# Side-chain replacements in a minibinder for a winged helix-turn-helix regulator

The target was a winged helix-turn-helix transcriptional regulator from Haloarculaceae, or possibly one domain of it.

Target sequence: MSTESSCSASEGDELQELPPSAKLVAKTLEYEGKLTQSQLSESTLLPIRTVRSALRTLEENDIVIARLSTMDARQQVYSLNIESN

Starting binder sequence: MLAEFKELLKKFKNGKVDLREFLGEALYYMDKLEEEYRKRGLKDAARKVRIVAEFYYILLVLYLRKKDKKYAEKAIKAVEYLIKEMEKVEEALQ

Backbone model:
């Protein structure tokens, strides 16, 4: 007796909004495409620690993806996740 | 987190922190303060922080795009307003 009543998976998920700092990071990626953490910090005015936290939130929500550079595996480049947008 | 946010504002007014650093750090503290109030079960306080933070976010976007200091001035006033309101909330909990 499951299917018809599963319209509410968890309260608040569809009404939950990203923190404003995360929205600023996502909007910056929308305009700029692919950016490193340092580039995001420069573009948004946010401290690097805030950028890292925002990116973590965005990744957890499948809004952003991280790619490792093929030339430098320590450097990550972030962009919007096409499927989750 | 309110105490650290108040310290940021004090440093900015004393010239120890420039405008760009202040604007970015303030948004960080708003995000953390909202998170703190939600963890404490203070939903009304968290909602008020979020409403101000959303307004502040719009001011930042406008400031970055228009480079007009009036948006930064409004952002500073939003920070002052939020700190004052959250001081009232914390005092009422004592």
């Amino acid at each position: 007796m499951s299917t018809e009543s599963s319209c509410s998976a968890s309260e608040g998920d569809e009404l939950q909004e990203l923190p404003p700092s995360a929205k600023l990071v996502a909007k910056t990626l929308e305009y700029e495409g692919k950016l490193t953490q340092s580039q995001l910090s420069e573009s948004t005015l946010l401290p690097i620690r805030t950028v890292r936290s925002a990116l973590r939130t965005l990744e957890e929500n499948d809004i952003v993806i991280a790619r490792l550079s093929t030339m430098d595996a320590r450097q990550q480049v972030y962009s919007l996740n096409i499927e989750s947008n | 987190m309110l105490a650290e946010f108040k310290e940021l504002l004090k440093k900015f007014k004393n010239g120890k922190v420039d405008l760009r650093e202040f604007l970015g750090e303030a948004l960080y503290y708003m995000d953390k303060l909202e998170e703190e109030y939600r963890k404490r079960g203070l939903k009304d306080a968290a909602r008020k922080v979020r409403i101000v933070a959303e307004f502040y976010y719009i001011l930042l976007v406008l400031y970055l795009r228009k480079k007009d200091k009036k948006y930064a001035e409004k952002a500073i006033k939003a920070v002052e307003y939020l700190i004052k309101e959250m001081e009232k909330v914390e005092e009422a909990l004592q």

All structures and changes in binding described here were computed, and none was checked by experiment.

## L23H + L64Y

With L23H + L64Y, predicted affinity was far lower than for the starting design. The binder's Leu23 in helix 2 and Leu64 in helix 3 had both rested against the target's Leu45. The variant could not be placed reliably, but a polar histidine and a bulky tyrosine may have suited this hydrophobic spot poorly.

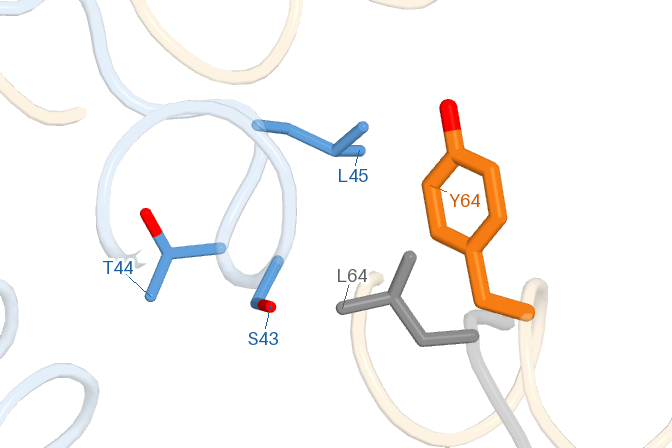
L64Y, laid onto the earlier design's pose, with the old side chain in gray, the new one in orange and the target's Ser43, Thr44 and Leu45 in blue. The close-ups each come from a single predicted structure, whose polar contacts are dashed; the text follows the consensus of the predictions, so the two can differ.

## F12Y + R50H

F12Y + R50H came out behind the starting design in the prediction. Phe12, in binder helix 1, had made no lasting target contact. Arg50, in helix 3, had lain against the target's Pro20 and hydrogen-bonded to its Leu18 backbone, despite the nearby positive charge of its Lys23. The new binding mode was uncertain, though histidine may have been too short to reach that backbone.

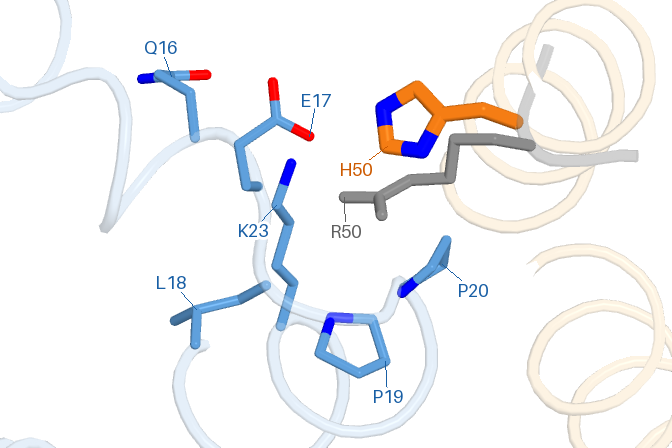
R50H beside the target's Leu18, Pro20 and Lys23.

## D31L + E54W + Y57D

The variant D31L + E54W + Y57D was far inferior by the score. Binder Asp31, in helix 2, had hydrogen-bonded to the side chain and backbone of the target's Ser21. In helix 3, Glu54 had formed a salt bridge with target Lys23, and Tyr57 had covered target Lys23 and Leu24. No dependable pose emerged. Putting hydrophobic groups at the polar sites and a charge at the hydrophobic one probably mismatched the surface.

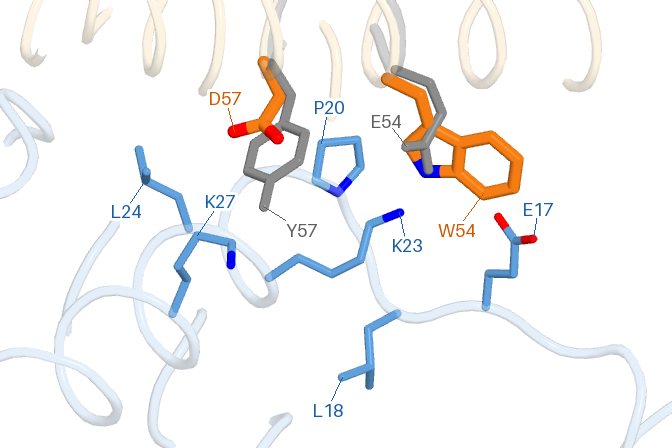
Y57D and E54W, laid onto the earlier design's pose, near the target's Pro20, Lys23 and Leu24.

## E25D + R50L

Predicted affinity was lower for E25D + R50L. Glu25, in binder helix 2, had touched the target's Pro47 and paired with its Arg49. Aspartate kept the charge with less reach, while a leucine side chain could not supply Arg50's hydrogen bond to the target backbone. Either might have mattered, and the complex was too uncertain to tell.

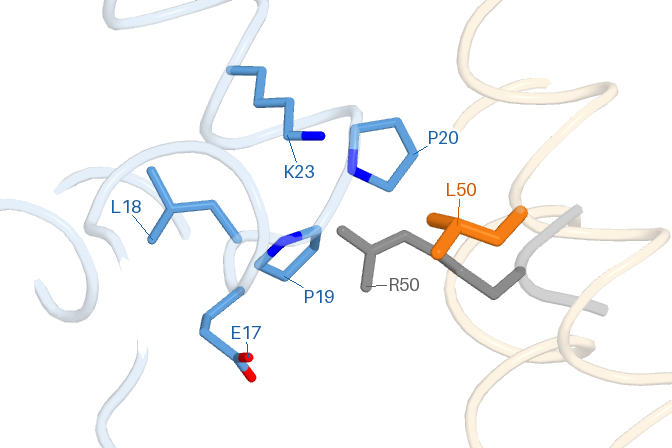
R50L near the target's Leu18, Pro20 and Lys23.

## R20W + R50Y

R20W + R50Y fell far behind in the prediction. Arg20, in binder helix 2, had leaned on the target's Leu45, while Arg50 had met its Leu18 and Pro20. The variant found no convincing placement. Rigid rings may have been unable to follow the surface as the flexible arginines had.

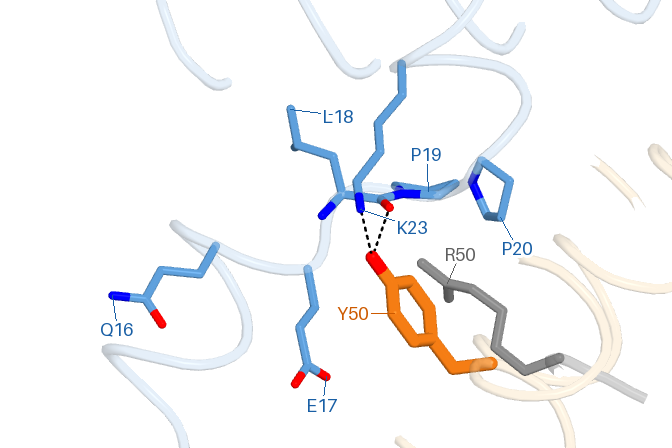
R50Y next to the target's Leu18, Pro19 and Pro20.

## R20V + Y28E

By the score, R20V + Y28E was inferior to the starting design. Valine shortened the binder side chain that had reached the target's Leu45. Glutamate replaced Tyr28 of helix 2, whose ring had lain against the target's Arg49 and Thr50. An acid near an arginine might have been expected to help, but the pose was unreliable and the effects could not be separated.

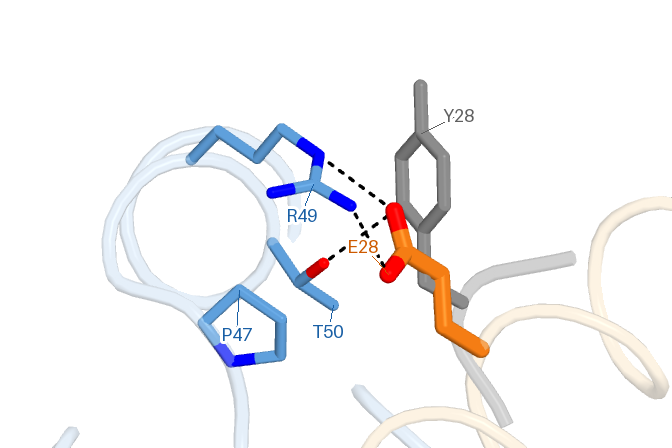
Y28E facing the target's Pro47, Arg49 and Thr50.

## E25D + D31N

E25D + D31N gave a lower predicted affinity. Both replacements in binder helix 2 were conservative: one shortened the acid paired with the target's Arg49, and the other neutralized the hydrogen-bond partner of its Ser21. Even so, the binder's position became uncertain, suggesting that reach or charge mattered at one or both sites.

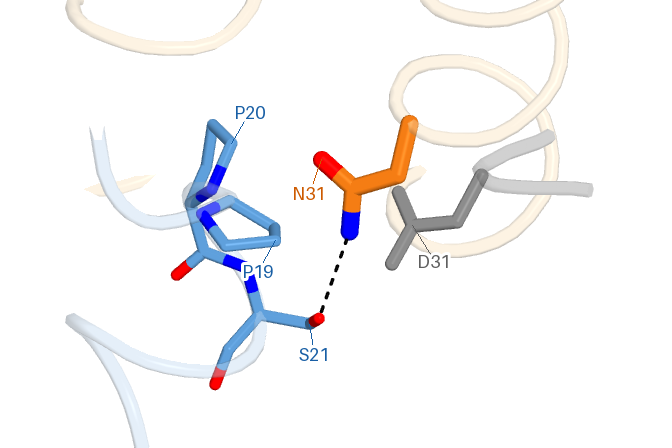
D31N beside the target's Pro19, Pro20 and Ser21.

## R50A + L60F + V61R

In the prediction, R50A + L60F + V61R came out far behind. Alanine removed the long binder side chain that had met the target's Leu18 and Pro20. Further along helix 3, Leu60 and Val61 had only grazed the target's Leu24, and their replacements brought bulk and charge. No trustworthy complex was available to explain the result, although every variant lacking Arg50 had now lost ground.

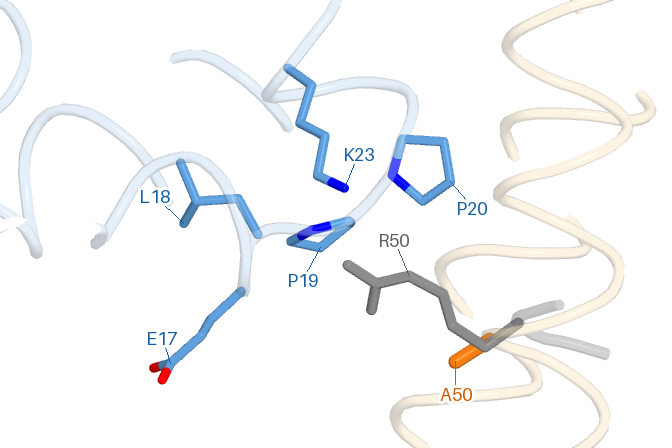
R50A near the target's Leu18, Pro20 and Lys23.

## K13Q + K39R + L60M

Predicted affinity was higher with K13Q + K39R + L60M, which became the best design so far. Binder positions 13 and 39, in helices 1 and 2, had no consistent target contact before or after. Where Leu60 had only brushed the target's Leu24, Met60 settled against both Leu24 and Leu45. Binder Val61 also gained contact with target Lys27, and binder Arg65 hydrogen-bonded to target Tyr31. A flexible methionine bridging the leucines was a plausible cause, though it was never tested alone.

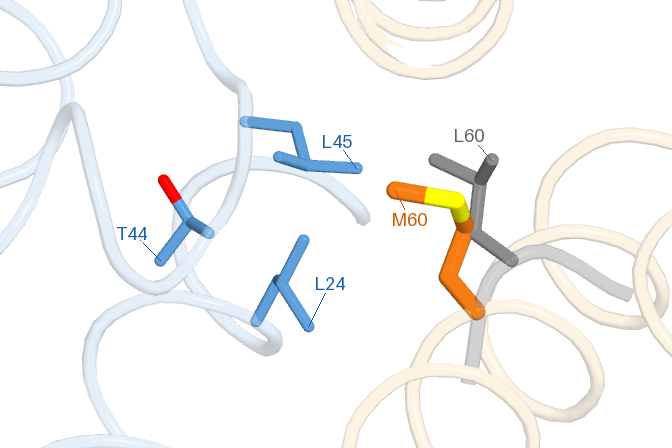
L60M with the target's Leu24, Thr44 and Leu45.

## R20Y + Y57W

R20Y + Y57W was far inferior by the score to the best design so far. Tyrosine replaced the binder arginine beside the target's Leu45, and tryptophan enlarged the ring lying over its Lys23 and Leu24. The model settled on no clear arrangement, perhaps because one or both rings were too bulky.

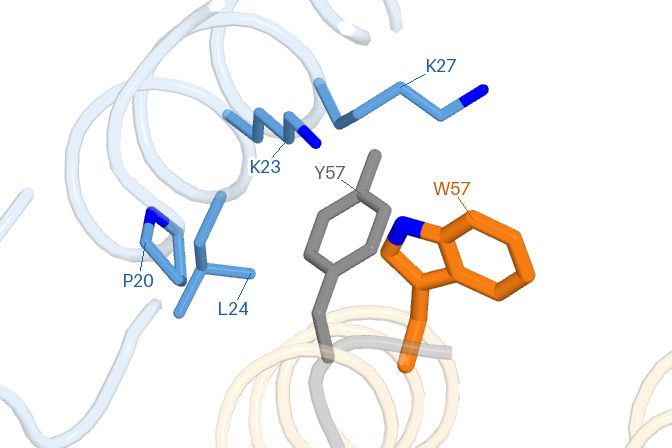
Y57W by the target's Lys23, Leu24 and Lys27.

## Y28H

Y28H came out ahead in the prediction and was carried forward. In the preceding best design, binder Tyr28 had rested on the target's Pro47. His28 instead lay against target Arg49 and hydrogen-bonded to target Thr50, while the bond from binder Arg65 to target Tyr31 was lost. This single replacement accounted for the gain, possibly because a smaller side chain fitted the start of this target helix more easily.

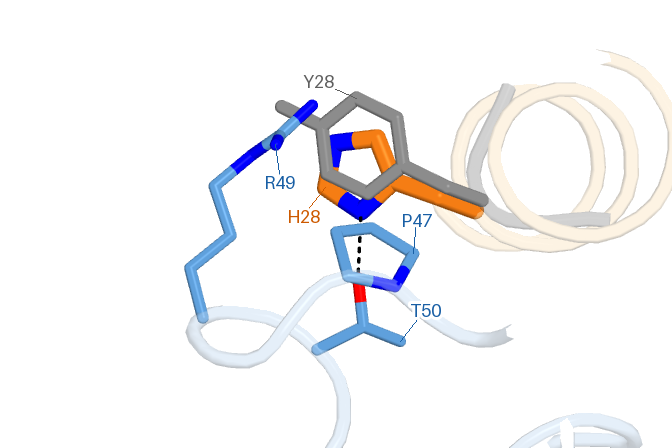
Y28H among the target's Pro47, Arg49 and Thr50.

## H28S + A53G

H28S + A53G was superior by the score and became the best design so far. Binder Ser28 kept a hydrogen bond to the target's Thr50 and nestled against its Pro47 and Thr50, giving up the Arg49 contact. In helix 3, Ala53 had pressed on the target's Pro20, which Gly53 only skimmed. Binder Leu27 gained contact with target Leu24, and binder Glu54 fitted against target Lys23. The smaller residues may have let the helices sit closer to the target, but neither could be credited alone.

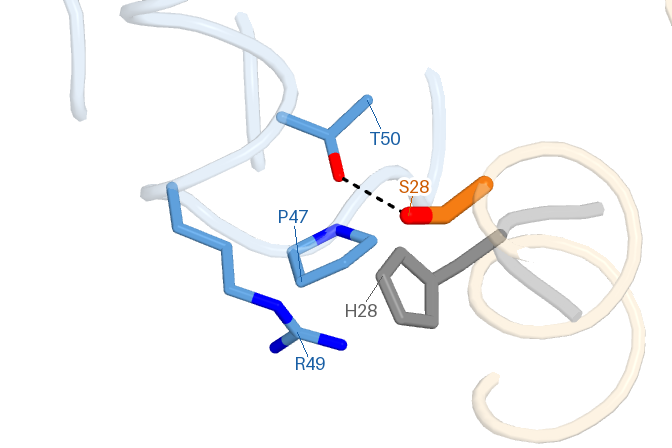
H28S beside the target's Pro47, Arg49 and Thr50.

## G24M + S28W + L64N

Predicted affinity was much lower for G24M + S28W + L64N than for the best design so far. Gly24, in binder helix 2, had lightly touched the target's loop at Leu45, Leu46 and Pro47, and Ser28 had sat against its Pro47 and Thr50. Large side chains probably crowded this stretch. Asparagine also made position 64 polar where leucine had covered target Thr44 and Leu45. The resulting pose was too doubtful to interpret.

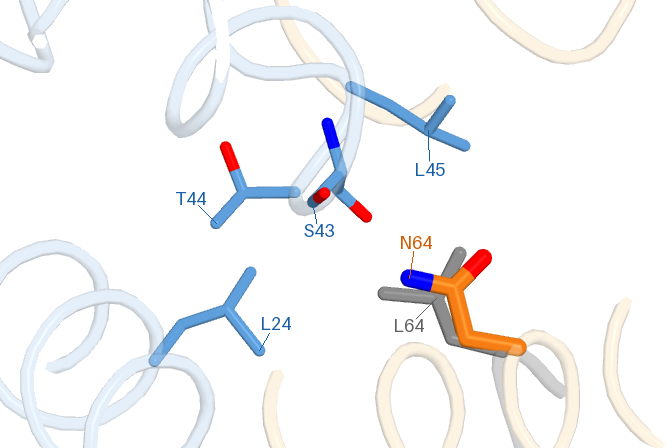
L64N, laid onto the earlier design's pose, near the target's Thr44 and Leu45.

## L27V + G53Y + Y57V

The prediction put L27V + G53Y + Y57V far behind. In binder helix 2, Val27 retained contact with the target's Ser21 and Leu46 but lacked leucine's reach to Pro20 and Leu24. Tyr53 lay against target Pro20 and hydrogen-bonded to the Ser21 backbone. Val57 touched target Pro20 and Leu24 but no longer Lys23.

Elsewhere, binder Glu54 met target Pro20 and approached the like-charged Glu17. Binder Glu25 and Ser28 lost touch with target Pro47, and Ser28 lost its hydrogen bond to Thr50. The large residue at 53 and the shortened neighbors may together have shifted the binder, costing more than the new contacts returned.

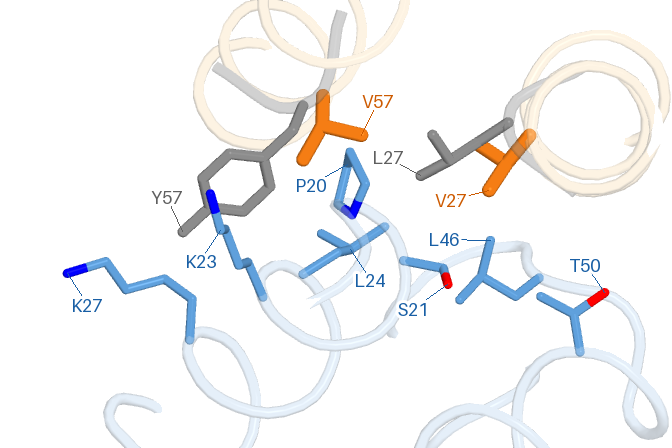
L27V and Y57V around the target's Pro20, Ser21, Lys23, Leu24 and Leu46.

## E54R + L64A

E54R + L64A had a far lower predicted affinity. Binder Glu54 had lain along the target's Lys23 and formed a salt bridge with it, whereas Arg54 placed a positive charge beside that lysine. Ala64 lost leucine's contact with the target's Thr44 and Leu45. Both repulsion and lost hydrophobic cover were likely contributors.

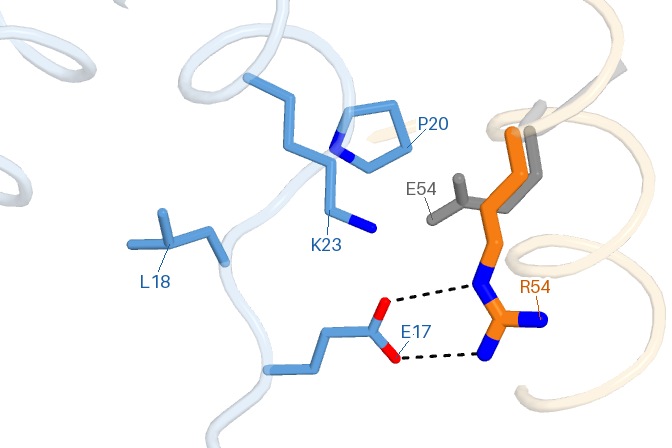
E54R next to the target's Glu17, Pro20 and Lys23.

## E25R + E54D + Y57F

E25R + E54D + Y57F came out about level in the prediction, and the best design so far was retained. Binder Arg25 lost glutamate's salt bridge to the target's Arg49 and only brushed its Pro47. Asp54 still paired with target Lys23, and Phe57 still covered target Lys23 and Leu24. Unless opposing effects cancelled, the Arg49 salt bridge and the tyrosine hydroxyl were dispensable. That also cast doubt on E25D as the cause of the earlier losses.

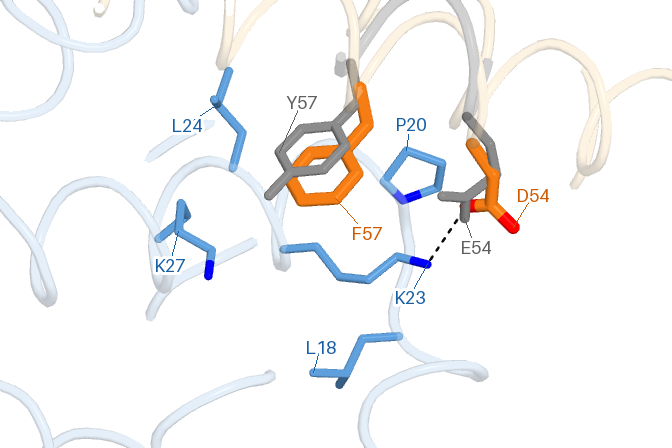
Y57F and E54D near the target's Lys23 and Leu24.

## S28A

With S28A, predicted affinity was essentially unchanged, so serine stayed. Binder Ala28 kept the contacts with the target's Pro47 and Thr50 but could not make serine's hydrogen bond. This isolated replacement suggested that a compact fit mattered more at position 28 than the bond to Thr50.

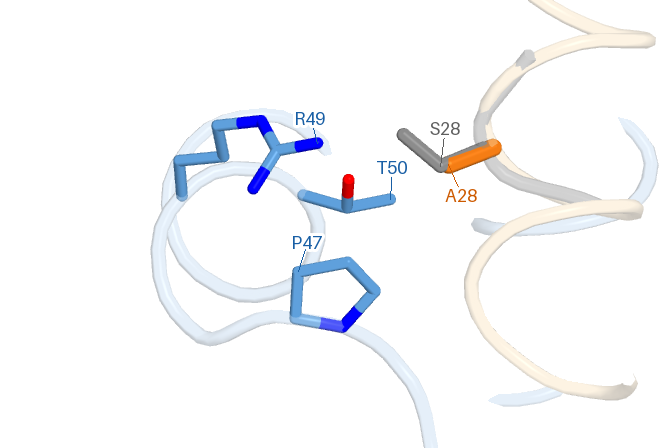
S28A against the target's Pro47, Arg49 and Thr50.

## G24M + D31L + M60I

By the score, G24M + D31L + M60I was far inferior. Methionine added bulk where binder Gly24 had approached the target's loop, and leucine removed the carboxylate that had hydrogen-bonded to its Ser21. Branched isoleucine replaced the methionine spanning target Leu24 and Leu45. Without a credible pose, none could be singled out, though G24M and D31L had each appeared in an earlier large loss.

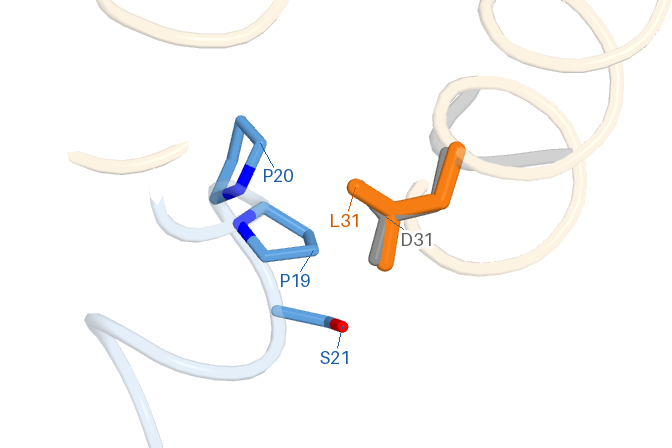
D31L, laid onto the earlier design's pose, beside the target's Pro19, Pro20 and Ser21.

## The final design

The best design overall carried K13Q + Y28S + K39R + A53G + L60M. Its predicted affinity was far higher than that of the starting design, and its interface was modelled with confidence.

Final binder sequence: MLAEFKELLKKFQNGKVDLREFLGEALSYMDKLEEEYRRRGLKDAARKVRIVGEFYYILMVLYLRKKDKKYAEKAIKAVEYLIKEMEKVEEALQ

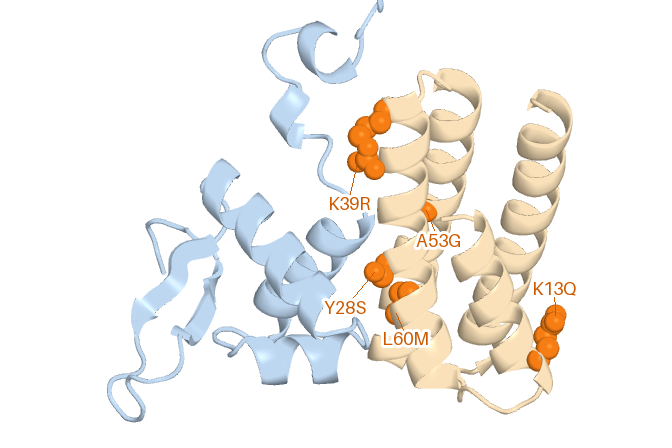
The whole final complex, with the target in pale blue, the binder in pale orange and the side chains that differ from the start as orange spheres.

## What the predictions favored for this target

The predictions favored hydrophobic cover from binder helices 2 and 3 over the target's Pro20, Leu24, Leu45 and Leu46. Binder Leu23, Leu27, Met60 and Leu64 supplied it, with Arg20 also lying against target Leu45. Tyrosine or phenylalanine at binder position 57 suited the target's Lys23 and Leu24, while binder Val61 and Arg65 reached its Lys27 and Tyr31.

The favored polar partners were binder Asp31 for target Ser21, Arg50 for the target backbone at Glu17 and Leu18, and either acid at position 54 for target Lys23. The salt bridge from binder Glu25 appeared less important.

Small residues were preferred where the binder passed the target's Pro20, Pro47 and Thr50: glycine at 24 and 53, and serine or alanine at 28. The predictions argued against bulk at those sites, a positive charge at 54, shorter or polar substitutes for the interface leucines, and replacing Arg20, Asp31 or Arg50. Those warnings came from combined replacements, often with uncertain poses, so each remained an inference.